Mutating a minibinder against a Nocardioides MmyB-like protein

The target is an MmyB-like transcription regulator ligand binding domain-containing protein from Nocardioides.

Target sequence: MGVMTTSPTTAVPAAAPGENGPLRLVLASRLPSRGPVDGAWWPRSRDLQAEACDLVDHFPQLVGQIERLHFSRPDWDAVDGAPSQHRVRAARGPVKTSSSAYDDTHLVVVKMSSGNRLRLLVLPSHTDADLAARAMAQAVDPTNAQAPRTLLGLG

Starting binder: QLEQLIREYERQMARNFAAIAAAYLETHPRRNPDSVRRFARDLLELFRNQLRQFKEELAEELRRRRRQ

Predicted starting complex, target first:
Amino acid sequence: MGVMTTSPTTAVPAAAPGENGPLRLVLASRLPSRGPVDGAWWPRSRDLQAEACDLVDHFPQLVGQIERLHFSRPDWDAVDGAPSQHRVRAARGPVKTSSSAYDDTHLVVVKMSSGNRLRLLVLPSHTDADLAARAMAQAVDPTNAQAPRTLLGLG
Amino acid sequence: QLEQLIREYERQMARNFAAIAAAYLETHPRRNPDSVRRFARDLLELFRNQLRQFKEELAEELRRRRRQ
């Protein structure tokens, strides 16, 4: 069962794929943001297909549709013996992916079908909840100038 | 139609913030009541500020488009 089960009346049910509850996602009020990130996303696992599918299928429609996703490979679990995933399957349609081997950790860049690119801080799934809340709030603060690693306290 | 999309956005953001709050409560089940109240207030303030700023930016964008 999901991580939400410790509250007796407020547990958020998991969904399939994405047996997860609602996205843990915040977006800057101005898109694109004047700072280094446009929002922050706190996935529930390191499974790229499951978590990115959830992001794609539940992304706020007012903001747009995700066409392509660029991720940093250290943020996600590798699939044994399989080539790097070049596509995420989602109900809203498949999304092409690209990746960096080492660079831009804790960041995903989503290209919208409109052509806009949004830079999302990616919080590790097991981030302490106090740190996660502060980092997500800072990421969308209009005065923020801190890059993803600094937002998470990673020198 | 735009109003409906805005309300859907607001509902989704409320659900997203509720998910963050739930994660907090799940990972810290024995917190004292004062710590929980402070967390809840800080999170609600963040949510309210985010929605207010979003509406202000949207209103400004709509004014810009009408001015051509």
């Amino acid at each position: 069962m999901g991580v939400m089960t410790t509250s007796p009346t407020t547990a958020v049910p998991a969904a399939a794929p994405g047996e997860n509850g609602p996205l843990r996602l915040v977006l800057a009020s101005r898109l694109p943001s004047r700072g280094p990130v446009d929002g922050a996303w706190w996935p529930r696992s390191r499974d790229l297909q499951a978590e990115a599918c959830d992001l794609v299928d539940h992304f706020p429609q007012l903001v747009g549709q995700i066409e392509r996703l660029h991720f940093s490979r250290p943020d996600w679990d590798a699939v044994d013996g399989a080539p790097s995933q070049h596509r995420v399957r989602a109900a809203r349609g498949p999304v092409k992916t690209s990746s960096s081997a080492y660079d831009d950790t804790h960041l995903v860049v989503v290209k919208m079908s409109s052509g806009n690119r949004l830079r999302l801080l990616v919080l590790p799934s097991h981030t302490d909840a106090d740190l996660a809340a502060r980092a997500m709030a800072q990421a969308v603060d209009p005065t923020n100038a801190q890059a993803p690693r600094t937002l998470l306290g990673l020198g | 139609q735009l109003e409906q999309l805005i309300r859907e956005y607001e509902r989704q953001m409320a659900r997203n913030f509720a998910a963050i709050a739930a994660a907090y409560l799940e990972t810290h089940p024995r917190r004292n009541p004062d710590s929980v109240r402070r967390f809840a207030r800080d999170l609600l303030e963040l949510f309210r500020n985010q929605l207010r700023q979003f509406k202000e930016e949207l209103a400004e964008e709509l004014r810009r488009r009408r001015r051509q």

All structures here are models, and every effect on binding is an estimate drawn from them, with no experimental test.

1. What does N16->A do in the binder's first helix, where asparagine rests against target L23 and hydrogen-bonds to the backbone of L25? Prediction: The mutation is computed to be harmless, and the starting design remains the running best. Alanine only grazes target L23, R24 and L25. Binder I20 loses touch with target R24, while binder E8 gains a hydrogen bond to target Q61. The asparagine's bond seems dispensable, or its loss is offset.

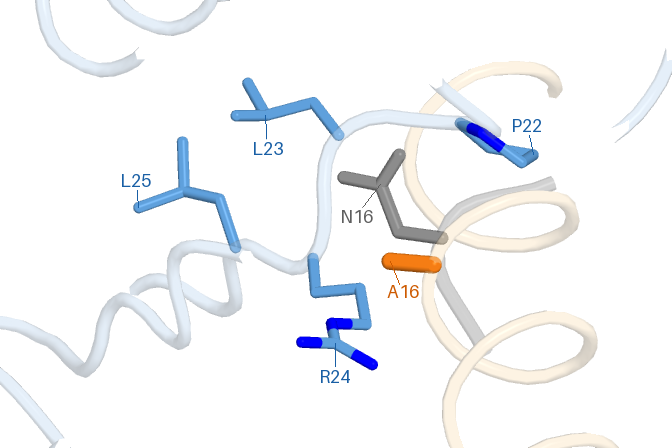
N16->A beside target P22, L23, R24 and L25, with the old side chain gray, the new one orange and target residues blue. In every panel, a dashed line is a polar contact in that particular model; the text follows the consensus of the predictions, so the two can differ.

2. Binder M13, also in the first helix, only brushes target L25 and P60. How does M13->N fare? Prediction: The modelled interface deteriorates sharply. The variant cannot be placed reliably on the target. Such light contacts hardly explain this, though a short polar amide may be a poor substitute for a greasy side chain that favors helices.

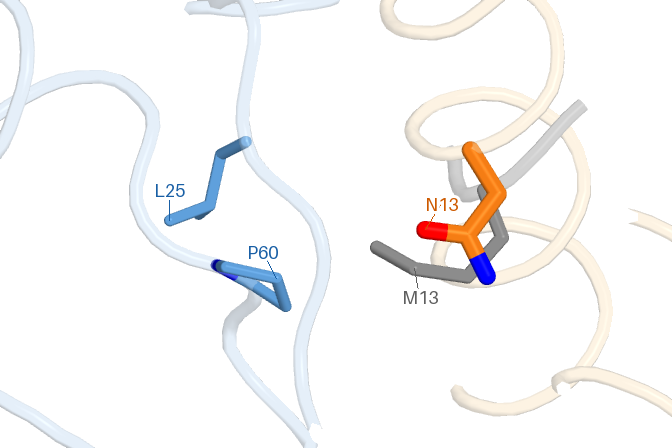
M13->N with target L25 and P60.

3. What follows from Q12->Y, where the first-helix glutamine hydrogen-bonds to the backbone of target H58 and lies against P60? Prediction: The mutation is computed to be unfavorable. The binder's position becomes uncertain, so no new contacts can be described. A rigid ring probably cannot present a polar group where the flexible amide does.

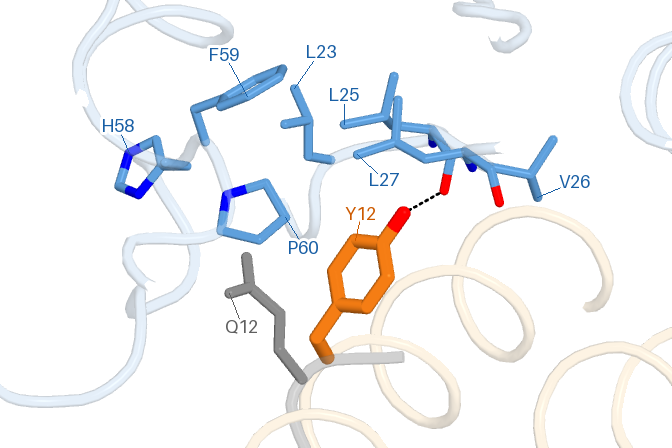
Q12->Y near target L23 to L27 and H58 to P60.

4. Does it matter if E8->Q removes a charge from the first helix, at a position with no consistent target contact in the running best? Prediction: Predicted affinity is essentially unchanged, and the mutation is not kept. Glutamine just skims target Q61, which suggests a peripheral site where the charge counts for little.

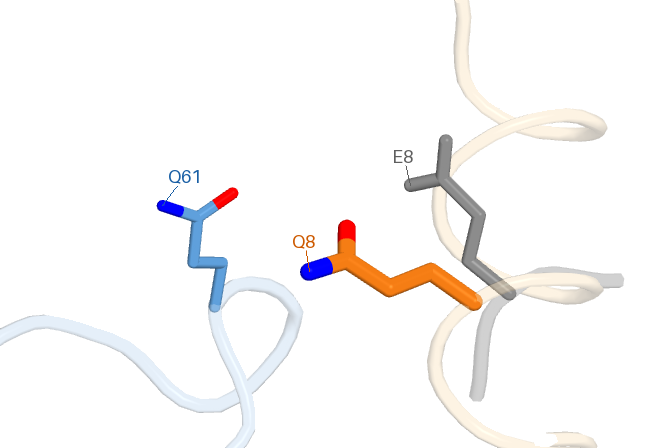
E8->Q with target Q61.

5. How about Q12->N, which keeps the amide that meets the backbone of target H58 but shortens the side chain lying against P60? Prediction: This mutation is predicted to be harmful, and no dependable binding arrangement emerges. With both tyrosine and asparagine doing worse, the position likely needs glutamine's particular combination of reach and hydrogen bonding.

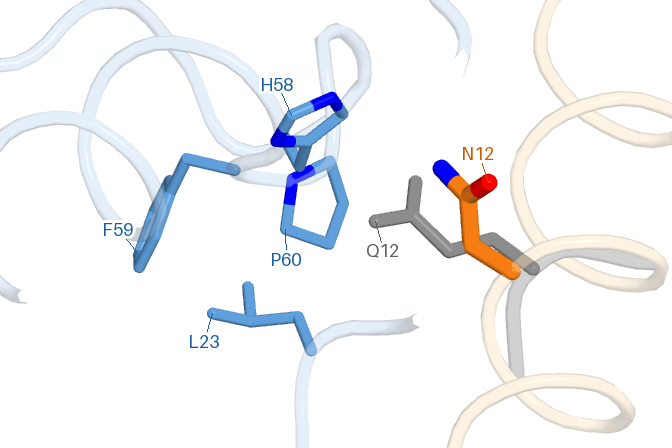
Q12->N among target L23, H58, F59 and P60.

6. In the binder's second helix, L46 sits against target A137. What comes of rearranging its carbons with L46->I? Prediction: Predicted affinity increases, and this becomes the running best. Isoleucine still meets A137. Elsewhere, binder N16 settles against target L25, and the backbone of binder Q50 hydrogen-bonds to target S29. Branching closer to the backbone may seat the helix a little differently while keeping the contact hydrophobic.

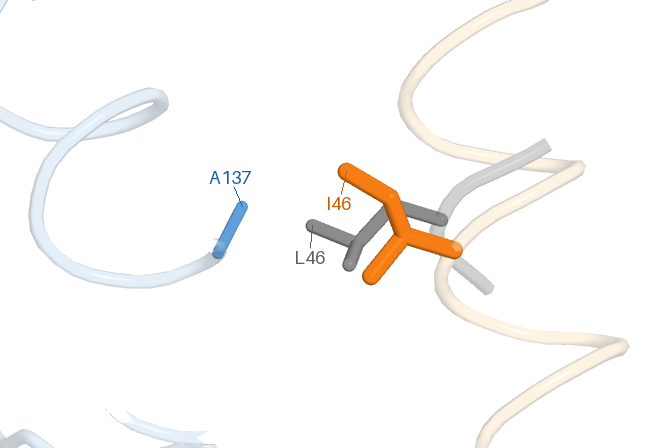
L46->I against target A137.

7. With I46 in place, binder M13 grazes only target P60. What does M13->N do in this setting? Prediction: Once more the mutation is computed to be strongly unfavorable. The variant has no trustworthy placement. The contacts again offer little explanation, so methionine may matter mainly to the binder's own structure.

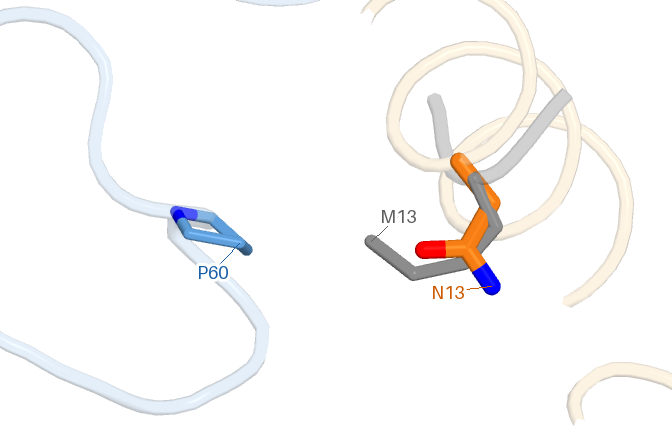
M13->N beside target P60.

8. Binder E57, in the second helix, forms a salt bridge with target R30. What is the effect of E57->D, the same charge on a shorter arm? Prediction: The modelled interface deteriorates, so E57 stays. Aspartate makes only glancing contact with target S29 and R30, and the salt bridge is gone. Binder Q53 now leans on S29, but the bond from binder Q50's backbone to S29 disappears. The charge apparently needs glutamate's extra carbon to reach its partner.

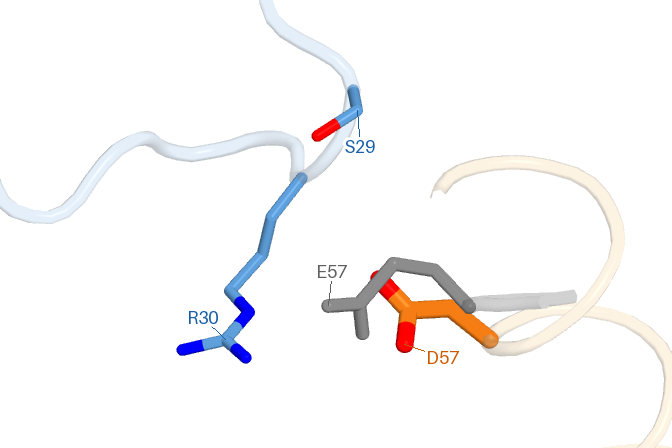
E57->D with target S29 and R30.

9. At the end of the first helix, binder T27 scarcely meets target A129. What happens with T27->Q? Prediction: The mutation is computed to be favorable and joins I46 in the running best. Glutamine hydrogen-bonds to the backbone of target T127 and A129 and nestles against D128 and A129. Binder H28 gains a hydrogen bond to target D128, and binder I20 now contacts target W42. The longer side chain likely reaches backbone groups that threonine cannot, securing this end of the helix.

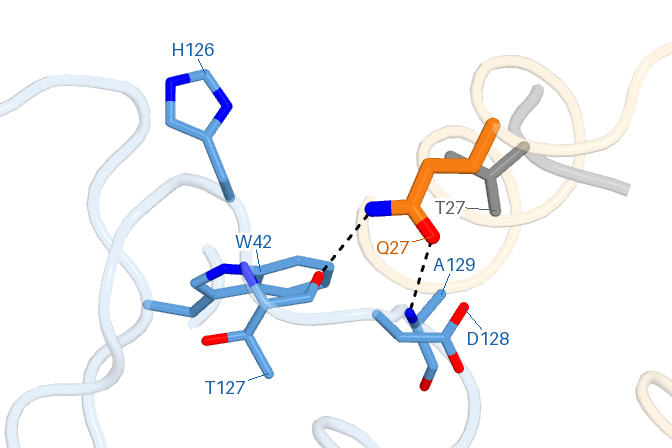
T27->Q near target W42 and H126 to A129.

10. What if F39->Q puts an amide in the second helix where an aromatic ring lies across target D130 and A133? Prediction: Predicted affinity decreases steeply. The model gives no reliable position for this binder. The broad nonpolar ring probably covers the start of this target helix, and may brace the binder too, in a way glutamine cannot.

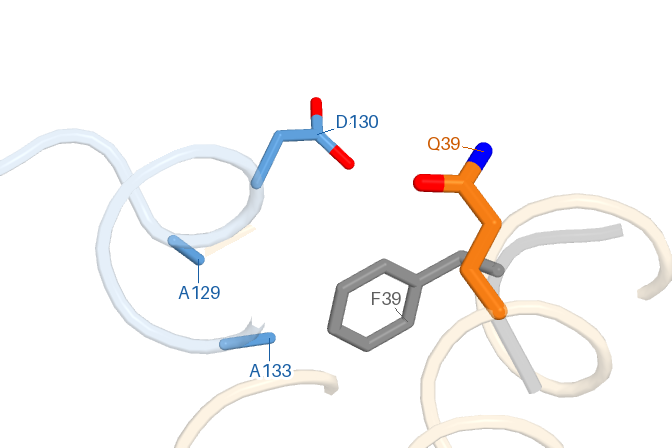
F39->Q near target A129, D130 and A133, with the variant overlaid on the earlier design's pose.

11. And what of F39->G, which removes altogether the side chain resting on target D130 and A133? Prediction: The mutation is predicted to be very harmful. The binder adopts a different pose, with glycine making no lasting target contact. Both replacements point to a need for hydrophobic bulk, and glycine may also loosen the helix.

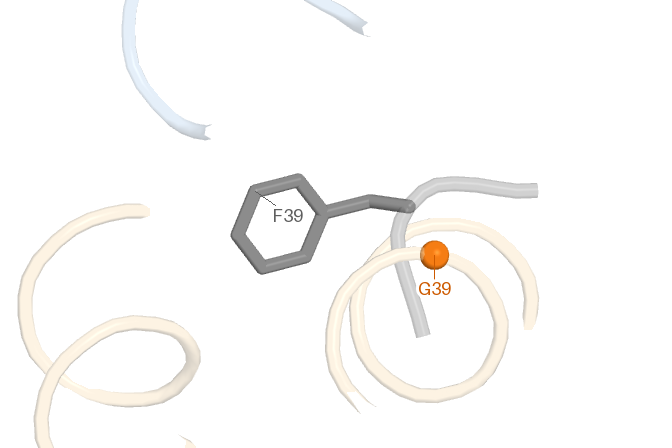
F39->G, with the earlier binder overlaid on the variant's pose and no target residue near enough to draw.

12. Binder Q50, in the second helix, hydrogen-bonds to the backbone of target L27 and touches V140. How does Q50->M compare? Prediction: The modelled interface is about as good as before, and the running best keeps Q50. Methionine gives up the hydrogen bond and lies against target V26 and V140. Nonpolar contact plausibly compensates for the lost polar one.

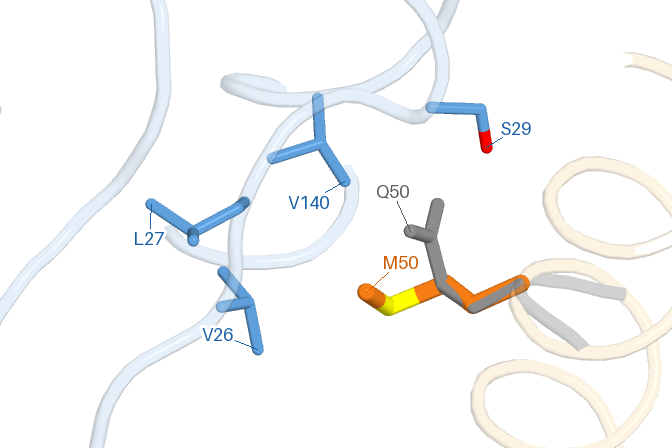
Q50->M among target V26, L27, S29 and V140.

13. What does N16->A do now that I46 and Q27 are present, with the asparagine still touching target L23 and bonding to the backbone of L25? Prediction: This time the mutation is predicted to be helpful, and it enters the running best. Alanine lightly brushes target L23, R24 and L25, as in step 1, so the contacts do not explain the gain. Its preference for helices may pay off only once the binder is better anchored elsewhere. A mutation's effect can depend on the rest of the sequence.

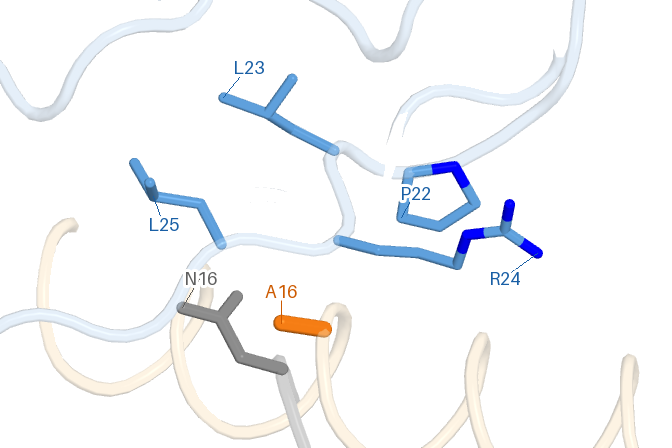
N16->A beside target P22, L23, R24 and L25.

14. Binder I46 rests against target A137. What results from introducing a positive charge with I46->K? Prediction: Predicted affinity decreases, and isoleucine is retained. Lysine still contacts A137, but an alanine side chain offers its charge no partner. This spot appears to prefer an uncharged hydrophobic residue, with shape separating isoleucine from leucine.

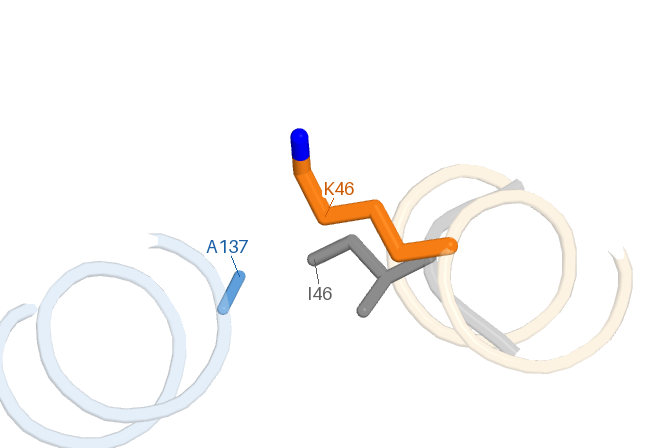
I46->K at target A137, with the earlier binder overlaid on the variant's pose.

15. In the running best, binder M13 has no persistent target contact at all. How does M13->N play out here? Prediction: The modelled interface deteriorates severely. Asparagine makes no regular contact either, and the binder shifts. Binder Y9 leaves target P60 and L62 and hydrogen-bonds to the backbone of target L27, while binder Q12 loses its bond to target H58. Methionine may therefore act indirectly, supporting the helix that positions those residues.

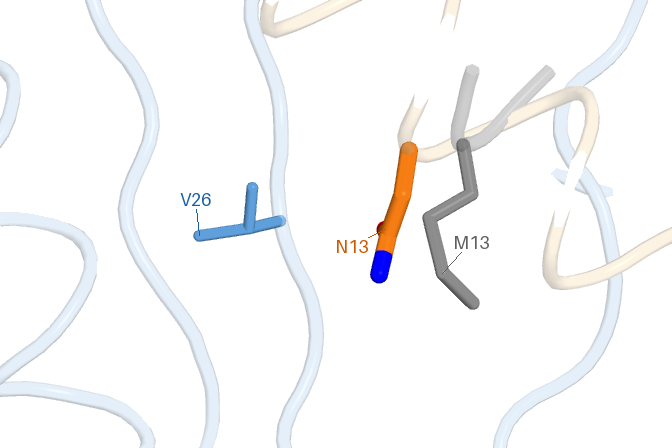
M13->N with target V26.

16. Binder Q50 now contacts just V140 on the target. What does the smaller, branched side chain of Q50->V bring? Prediction: The mutation is computed to be neutral and is not carried forward. Valine meets target V26 instead, and binder I46 adds a contact with target A133. As with methionine, one contact seems to be traded for another of similar worth.

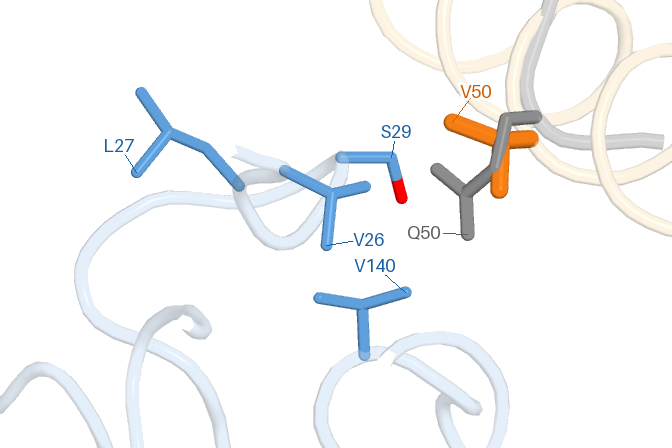
Q50->V among target V26, L27, S29 and V140.

The best design overall comes from step 13 and carries L46->I/T27->Q/N16->A. It is predicted to bind far better than the starting design, and its interface is modelled with confidence.

Final binder: QLEQLIREYERQMARAFAAIAAAYLEQHPRRNPDSVRRFARDLLEIFRNQLRQFKEELAEELRRRRRQ

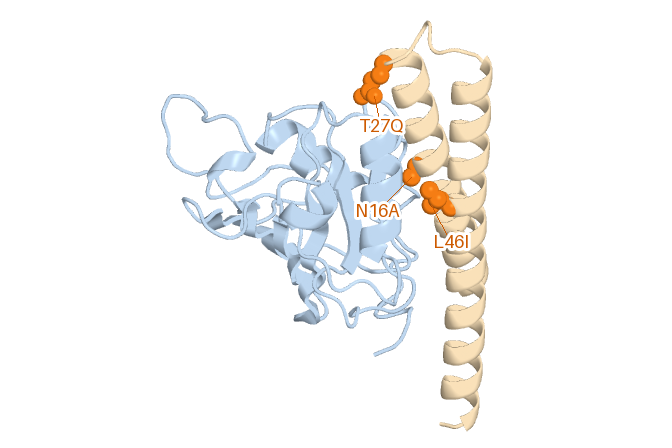
The final complex, with the target pale blue, the binder pale orange and the side chains that differ from the start as orange spheres.

What does this target want from a binder? The predictions favor hydrophobic contact along one target helix, with an aromatic ring at binder position 39 over target D130 and A133, and isoleucine at 46 against target A137. They also favor polar side chains long enough to reach their partners: glutamine at 12 for the backbone of target H58, glutamine at 27 for the backbone of target T127 and A129, and glutamate at 57 for target R30. Methionine is preferred to asparagine at 13 despite its scant contact, and alanine helps at 16 once I46 and Q27 are present. Positions 8 and 50 tolerate the substitutions tried.

Other contacts in the final model are untested by mutation. Binder L5, I6, Y9 and F54 gather around target L62, binder F17 meets target V26, and binder I20 and A23 lie against target W42. Binder H28 and R31 pair with target D128 and D130, while binder R64 sits near the like charge of target R30, a possible liability.

The predictions argue against shortening the side chain at binder position 12 or 57, and against tyrosine at 12, asparagine at 13, glutamine or glycine at 39, and lysine at 46.